Changing a minibinder against a putative pterin-4-alpha-carbinolamine dehydratase

The target, a putative pterin-4-alpha-carbinolamine dehydratase from Cyanobacteriota: MSNSQTSNSQLSEAELKKALGELSGWSIEAGKLHRQYQFKSFVEAFGFMSSLALVAESMGHHPEWFNVYNRVTIDLTTHDAGGITAKDVELARKANQLAK

The starting binder, 83 residues long: GSKKKKDDDDDDEIDELFKEVRKEAKKKFSKLDKKFFNKKQEKLLDKILDQEKKAFKEARKKAGGKGKDKPKFGFRFKFRWKW

Modelled complex:
Amino acid sequence: MSNSQTSNSQLSEAELKKALGELSGWSIEAGKLHRQYQFKSFVEAFGFMSSLALVAESMGHHPEWFNVYNRVTIDLTTHDAGGITAKDVELARKANQLAK
Amino acid sequence: GSKKKKDDDDDDEIDELFKEVRKEAKKKFSKLDKKFFNKKQEKLLDKILDQEKKAFKEARKKAGGKGKDKPKFGFRFKFRWKW
């Protein structure tokens, strides 16, 4: 039985390429989904991080990230799967929605 | 005399800054799902912001900077709220 369609399975190259086409501003860096966001202020940047943390907690899936003033850098991977999964893609999608 | 100590001016500025962060976080989250922002999530947001505010104050003091300008540096937030 293939687990390629489950959220706990590493995405194939084709699935990842398709997902990247829908994830504006995201790329692959060192095998992880990667994006840097720039906001107008620290308040907006950290407000974004705080709001995304609530989503991450509800999903049980948390990003690797850091903040410098108005910039937020996010890397997403699923350690147990050894790569990028549907959970990473979903969190990236939510991040893009929150950043607007 | 003031009961608010002058050496705590940076802390007061940071407190006010994080009040605005809280408002911004609620605003952004409301665009996703208003039903998700309940009392449990408000408590979680406050816990997260309290932890990060304390870290911010400590990082600011180590850098020797004053809060006269907006904070130009951040600190790294890697899995700080994994629990």
């Amino acid at each position: 039985m293939s687990n390629s369609q489950t959220s706990n399975s590493q995405l194939s190259e084709a699935e990842l390429k398709k997902a990247l086409g829908e994830l504006s501003g995201w790329s692959i860096e060192a095998g992880k989904l990667h994006r840097q966001y720039q906001f107008k202020s620290f308040v907006e940047a950290f407000g974004f991080m705080s709001s995304l943390a609530l989503v991450a907690e509800s999903m049980g899936h948390h990003p690797e990230w850091f903040n410098v003033y108005n910039r937020v850098t996010i890397d997403l991977t699923t350690h147990d799967a050894g790569g990028i999964t549907a959970k990473d893609v979903e969190l990236a999608r939510k991040a893009n929605q929150l950043a607007k | 005399g003031s009961k608010k100590k002058k050496d705590d001016d940076d802390d007061d500025e940071i407190d006010e800054l994080f009040k605005e962060v809280r408002k911004e976080a609620k605003k952004k989250f409301s665009k996703l799902d208003k039903k998700f922002f309940n009392k449990k999530q408000e408590k979680l947001l406050d816990k997260i912001l309290d932890q990060e505010k304390k870290a911010f104050k400590e990082a600011r003091k180590k850098a020797g900077g004053k809060g006269k300008d907006k904070p130009k540096f951040g600190f790294r937030f890697k899995f700080r709220w994994k629990w």

The site centred on a largely hydrophobic helical face of the target, including Phe42, Val43, Phe46, Ala53 and Leu54. Beside it lay a helix carrying Leu98 and a strand running from Trp65 to Val68. The binder laid two helices against the helical surface and a loop-like tail along the strand.

Every structure here, and every gain, loss or lack of effect, was estimated by computation rather than measured. Each step changed binder residues in the best design so far and was compared with that design.

Step 1. Phe18→Lys + Val21→Tyr + Phe79→Val was predicted to be severely damaging. The binder's Phe18 and Val21 had both rested against target Phe42 and Phe46. No reliable bound arrangement emerged afterwards, so the new contacts were unknown, but adding charge and bulk to that hydrophobic patch was a plausible cause.

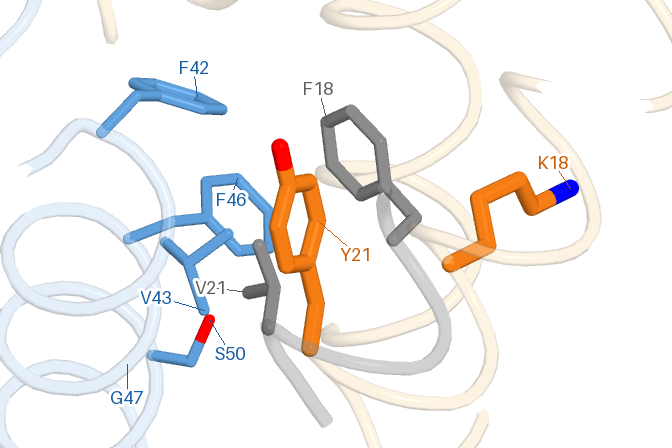
Val21→Tyr and Phe18→Lys near target Phe42, Val43 and Phe46, with old side chains gray, new ones orange and target residues blue. The close-ups each come from a single predicted structure, whose polar contacts are dashed; the description keeps to bonds found in a majority of the models.

Step 2. With Val21→Ser + Glu24→Asp + Leu45→Met, the modelled interaction got much weaker. Ser21 hydrogen-bonded to the backbone of target Val43 but no longer reached Phe42, and the shorter Asp24 lost its packing on Val43. Met45 kept the contact with target Leu54. One hydrogen bond probably could not repay the lost nonpolar packing.

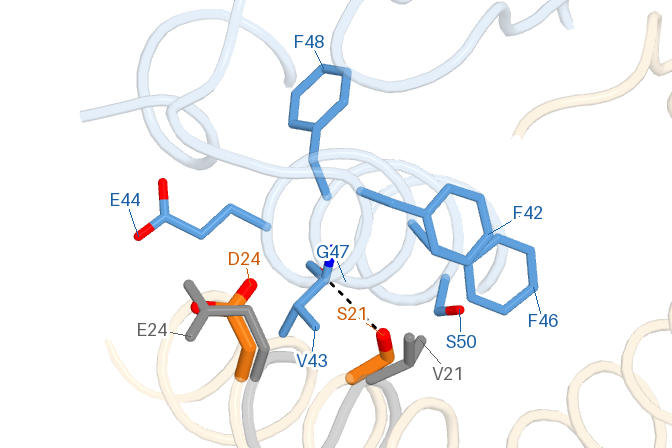
Val21→Ser and Glu24→Asp beside target Phe42, Val43, Glu44 and Phe46.

Step 3. Lys28→Ala + Trp83→Asn was predicted to impair binding greatly. The long lysine had lain against target Glu44, Phe48 and Leu98, whereas alanine only grazed Ser51 and Leu98. Neither residue at binder position 83 made a lasting contact, making position 28 the likelier culprit.

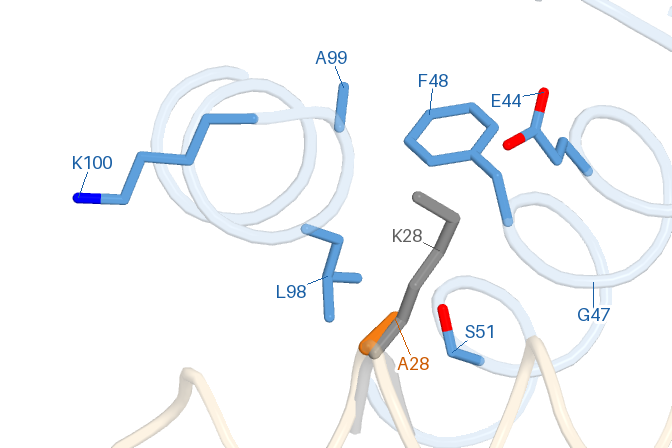
Lys28→Ala with target Glu44, Phe48, Ser51 and Leu98.

Step 4. Phe18→Glu + Phe79→Val made the modelled interaction far weaker. Glu18 gave up the packing on target Phe42 and Phe46, while binder position 79 was peripheral before and after. A carboxylate is a poor partner for hydrophobic rings, so losing Phe18 seemed the larger problem.

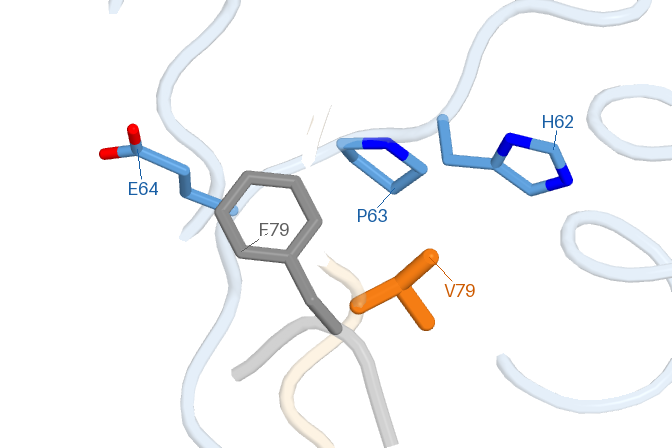
Phe79→Val near target His62, Pro63 and Glu64.

Step 5. Lys28→Arg + Leu44→Phe was predicted to improve binding. Arg28 packed on target Phe39 and Phe48 and hydrogen-bonded to the backbone of Leu98 and Ala99; its guanidinium group is well suited to the free carbonyls at a helix end. The binder's Phe44 added target Ala53 to the leucine's contacts with Leu54 and Glu57. Either could have helped, and both were carried forward.

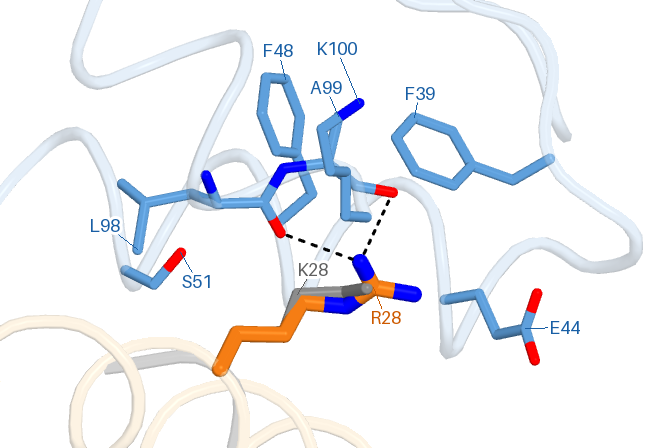
Lys28→Arg among target Phe39, Phe48, Leu98 and Ala99.

Step 6. The modelled interaction got stronger with Phe37→Leu + Gln41→Glu + Ile48→Phe + Phe79→Val. The binder's new Phe48 covered target Ser50 and Ala53, small residues that leave room for a ring, where isoleucine had hardly reached. Val79 formed a backbone hydrogen bond with target Trp65, and Leu37 and Glu41 both stayed on target Leu54. Credit could not be divided, and all four changes were kept. Val79's presence here further implicated the other changes in steps 1 and 4.

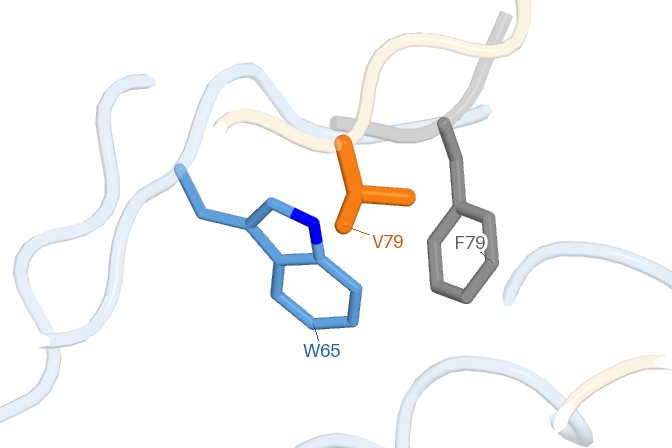
Phe79→Val beside target Trp65, with the old binder overlaid on the new pose.

Step 7. Leu17→Met + Phe73→Lys + Phe77→Gln was predicted to be tolerated, with no clear gain. Met17 still touched target Phe42, and Lys73 replaced a ring that had made only glancing contact. Gln77 lost both the packing on target Phe46 and the backbone hydrogen bond to Asn67, suggesting these were dispensable here. The changes were not kept.

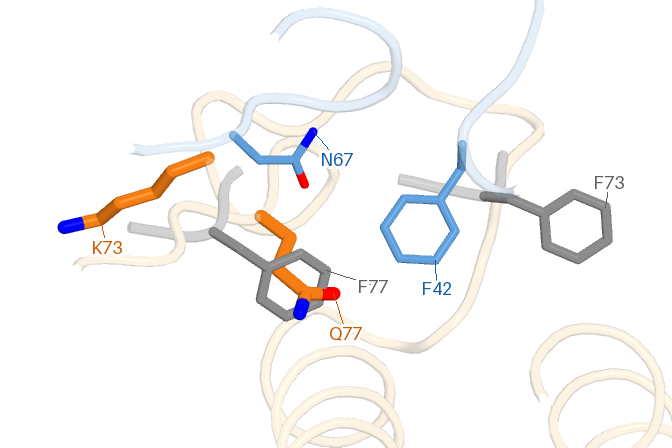
Phe77→Gln and Phe73→Lys near target Phe42 and Asn67, with the old binder overlaid on the new pose.

Step 8. For Val21→Tyr + Glu24→Arg + Leu49→Ser, the prediction was a severe impairment of binding. As in step 1, which shared Tyr21, no trustworthy complex was obtained. Tyrosine may have been too large for valine's place against target Phe42, Val43 and Phe46, although the binder's Leu49 had also packed on Phe46. Any benefit from removing the like-charge pairing of binder Glu24 and target Glu44 could not be judged.

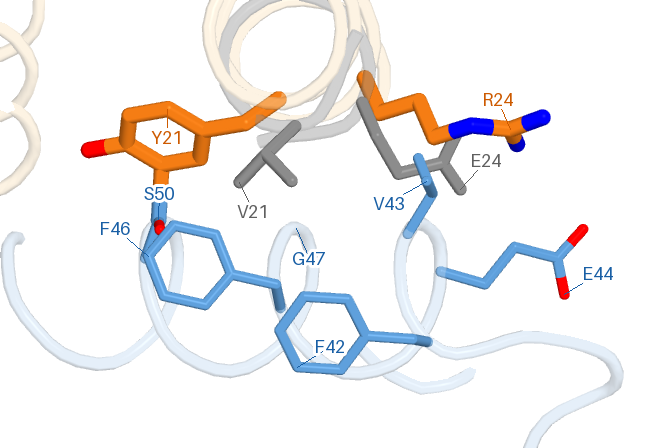
Val21→Tyr and Glu24→Arg near target Val43, Glu44 and Phe46.

Step 9. Glu52→Thr + Phe77→Met + Val79→Ile left the modelled interaction essentially unchanged. Thr52 stayed on target Phe46. Met77 lost that ring but kept the backbone bond to target Asn67, while Ile79 picked up Phe46, perhaps compensating. The best design so far remained that of step 6.

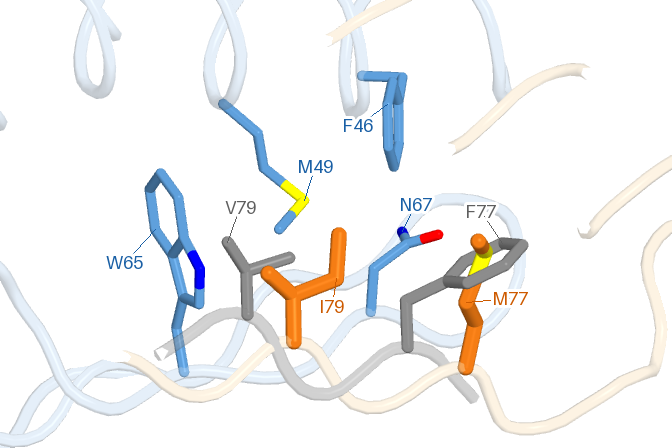
Val79→Ile and Phe77→Met with target Phe46, Met49, Trp65 and Asn67.

Step 10. Glu20→Asp + Glu41→Arg + Phe73→Glu + Arg76→Tyr was predicted to be damaging. Asp20 held on to target Val43, but Arg41 only brushed Leu54, and Tyr76 lost the arginine's packing on target Val68. The binder's Leu37 also left Leu54. Several small losses may have added up.

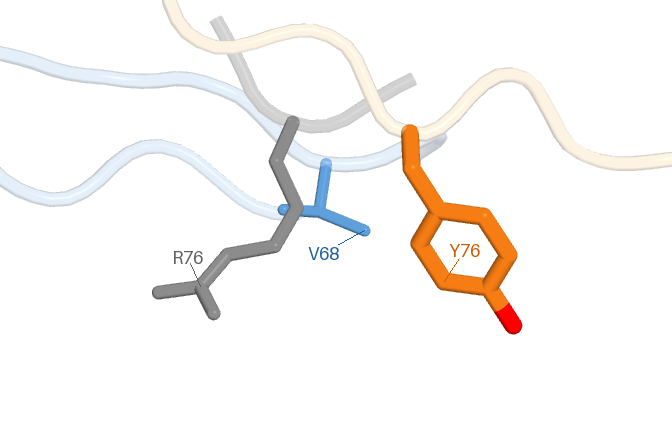
Arg76→Tyr near target Val68, with the old binder overlaid on the new pose.

Step 11. After Glu41→Phe + Leu45→Tyr + Lys78→Ser, the modelled interaction was much weaker. Phe41 and Tyr45 both packed on target Leu54, and Ser78 remained marginal, as the lysine had been. Elsewhere, binder Leu37, Arg76 and Trp81 lost contacts with target Leu54, Val68 and Pro63, respectively. The two rings may have shifted the binder, but the contacts did not clearly explain so large a drop.

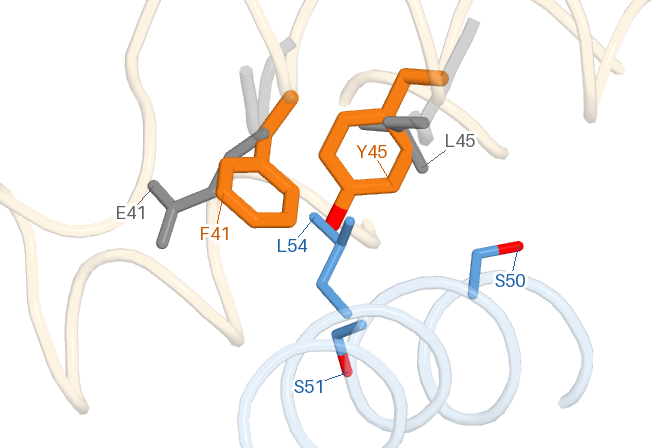
Leu45→Tyr and Glu41→Phe against target Ser50, Ser51 and Leu54.

Step 12. Lys72→Leu + Lys78→Arg + Val79→Pro was predicted to be advantageous. Arg78 packed on target Phe66, as the binder's Arg76 now did too. Proline, lacking an amide hydrogen, gave up the backbone bond to target Trp65 but packed on both Trp65 and Met49, and may have stiffened the tail. Leu72 had no persistent contact. All three changes entered the best design so far.

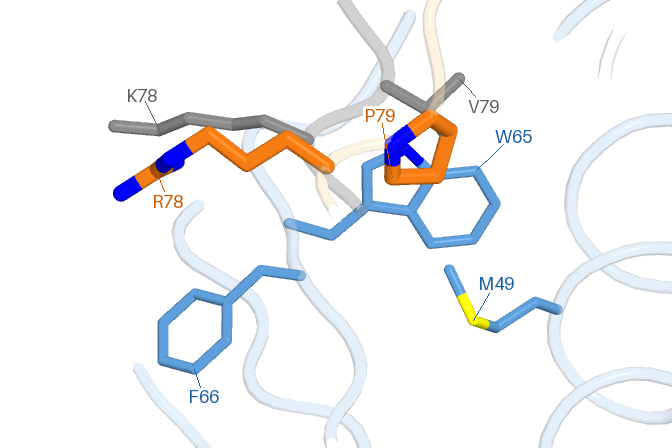
Val79→Pro and Lys78→Arg with target Met49, Trp65 and Phe66.

Step 13. Val21→Leu + Glu52→Phe + Phe75→Trp was predicted to impair binding. Leu21 no longer touched target Phe42, and the binder's unchanged Phe18 lost both Phe42 and Phe46. Phe52 gained no new partner, and Trp75 stayed at the fringe. The larger side chains at 21 or 52 may have pushed Phe18 away.

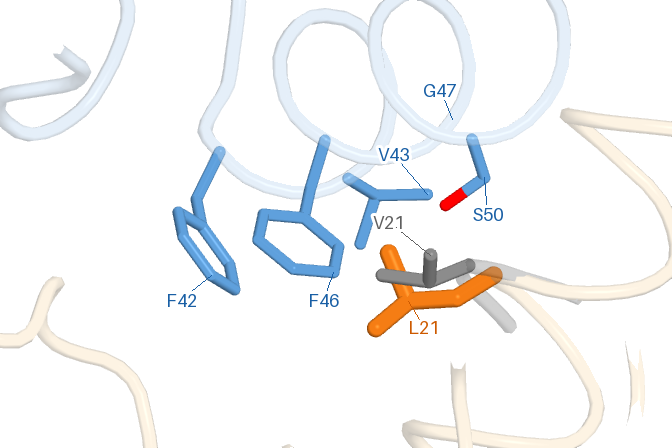
Val21→Leu beside target Phe42, Val43 and Phe46.

Step 14. The modelled interaction got weaker with Phe44→Met + Phe73→Lys. Met44 retained target Glu57 but lost Ala53 and Leu54. Lys73 lost target Phe42 and a backbone hydrogen bond to Tyr69. That lysine had been tolerated in step 7, but binder Phe73 had since become more engaged, so either change could have contributed.

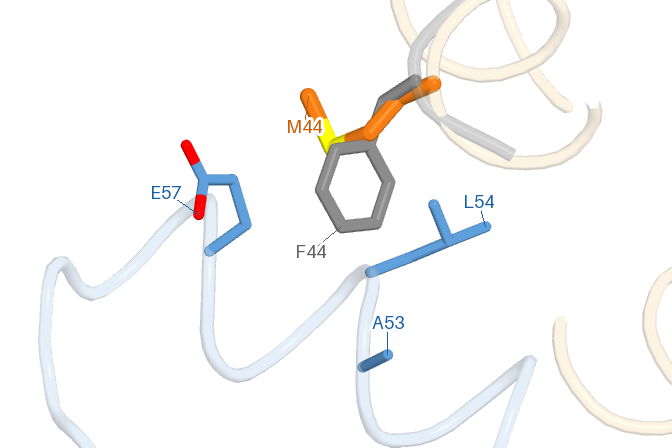
Phe44→Met over target Ala53, Leu54 and Glu57.

Step 15. Arg28→Lys + Leu37→Ile + Phe75→Glu was predicted to be damaging. Lysine kept the positive charge but lost arginine's salt bridge to target Glu44, its packing on Phe39 and its hydrogen bonds to Leu98 and Ala99. Ile37 gained packing on target Leu54, and Glu75 remained peripheral. Together with steps 3 and 5, this suggested that arginine's shape and bonding mattered beyond its charge.

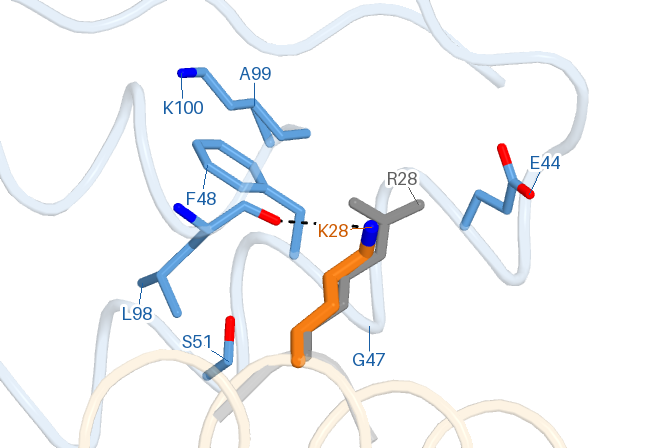
Arg28→Lys near target Glu44, Phe48, Leu98 and Ala99.

Step 16. Phe18→Trp + Phe44→Met + Phe77→Met + Pro79→Met weakened the modelled interaction. Trp18 preserved the contacts with target Phe42 and Phe46, and Met79 restored the backbone bond to Trp65 while taking over Phe46 from binder position 77. Met44 again left target Ala53 and Leu54, a loss shared with step 14 and therefore a likely cause.

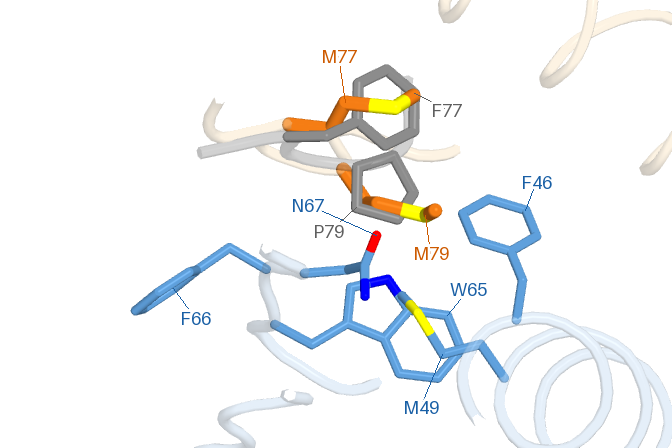
Pro79→Met and Phe77→Met with target Phe46, Met49, Trp65 and Asn67.

Step 17. Binding was predicted to be impaired by Phe44→Val + Phe48→Lys. Neither new residue held a contact, whereas the two rings had covered target Ser50, Ala53, Leu54 and Glu57. The binder's Trp81 and Trp83 picked up Ser50 and Ala53, apparently without making up the difference.

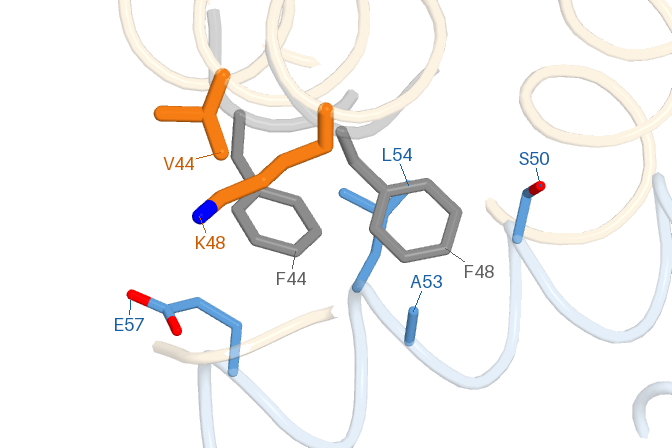
Phe44→Val and Phe48→Lys over target Ser50, Ala53, Leu54 and Glu57.

Step 18. Ala25→Met + Phe73→Asn + Arg76→Tyr was predicted to be highly damaging. Met25 touched more of the target, adding Ser51 and Leu54 to Gly47 and Ser50, but the binder's Leu45 lost Leu54. Alanine facing glycine lets helices approach closely, so methionine may have acted as a wedge. Asn73 also lost target Phe42 and the bond to Tyr69, while Tyr76 kept the arginine's partners.

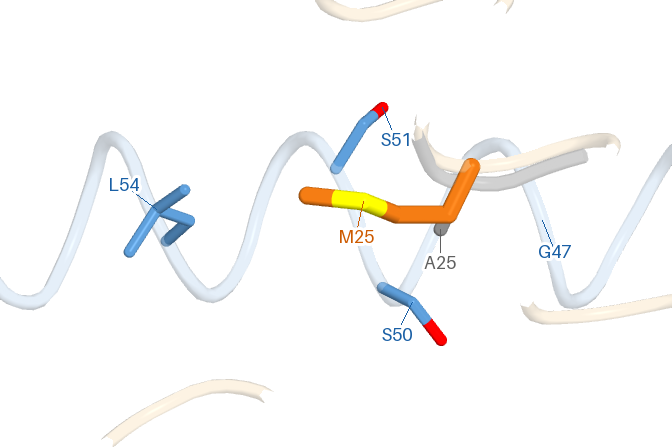
Ala25→Met against target Gly47, Ser50, Ser51 and Leu54.

Step 19. With Phe44→Ile + Leu45→Ile + Trp81→Glu, the modelled interaction got weaker. Tryptophan had spanned target Ala53, Ala56, Glu57, His62 and Trp65, but glutamate only skimmed His62. Ile44 lost target Ala53, and Ile45 lost Leu54. Reduced hydrophobic coverage was the probable reason, though no single change could be blamed.

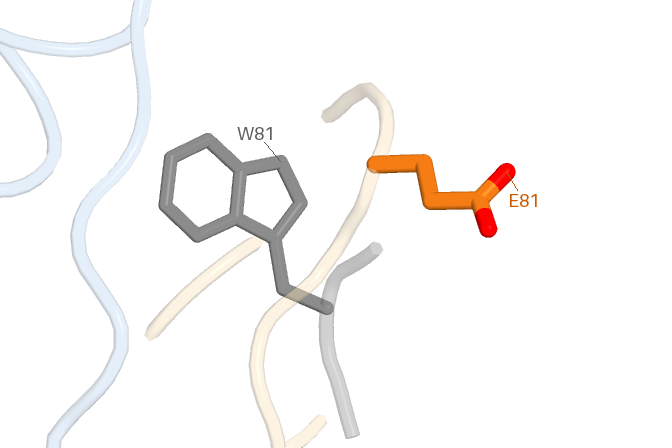
Trp81→Glu, with the old binder overlaid on the new pose and no target residue near enough to draw.

The best design overall came from step 12 and combined the changes of steps 5, 6 and 12. Its modelled interaction was far stronger than that of the starting binder, and its interface was predicted with confidence.

The final binder: GSKKKKDDDDDDEIDELFKEVRKEAKKRFSKLDKKFLNKKEEKFLDKFLDQEKKAFKEARKKAGGKGKDKPLFGFRFRPRWKW

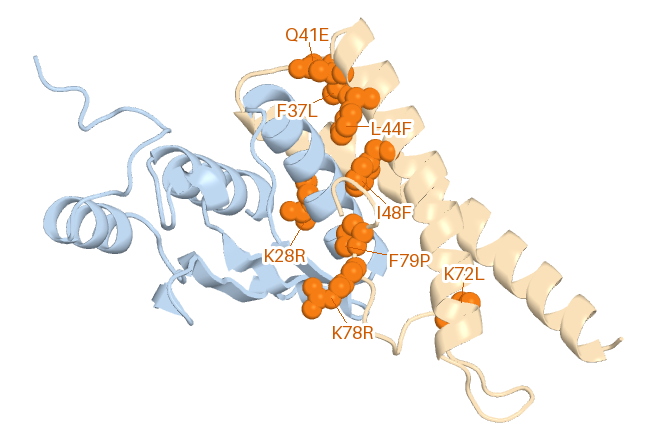
The whole final complex, with the target pale blue, the binder pale orange and side chains that differ from the start shown as orange spheres.

What this target wanted from a binder had to be inferred, since changes always came in groups. On the binder's first helix, the predictions favored phenylalanine at 18 and a compact valine at 21 against target Phe42, Val43 and Phe46, with a small alanine at 25 facing Gly47. At binder position 28 they favored arginine, which reached target Glu44 and the backbone of Leu98 and Ala99. On the second helix, they favored aromatic rings at 44 and 48 to cover target Ser50, Ala53 and Leu54.

In the binder's tail, the favored design had Arg76 and Arg78 on target Phe66, Pro79 on Met49 and Trp65, and a broad tryptophan at 81 between the target's helix and strand. Binder positions 17, 52 and 77 appeared more forgiving.

The predictions argued against charge at binder position 18, polar or larger residues at 21, bulk at 25, shortening 28 and removing the ring at 44. Extra contacts alone did not guarantee a predicted gain, particularly when neighbouring residues lost theirs.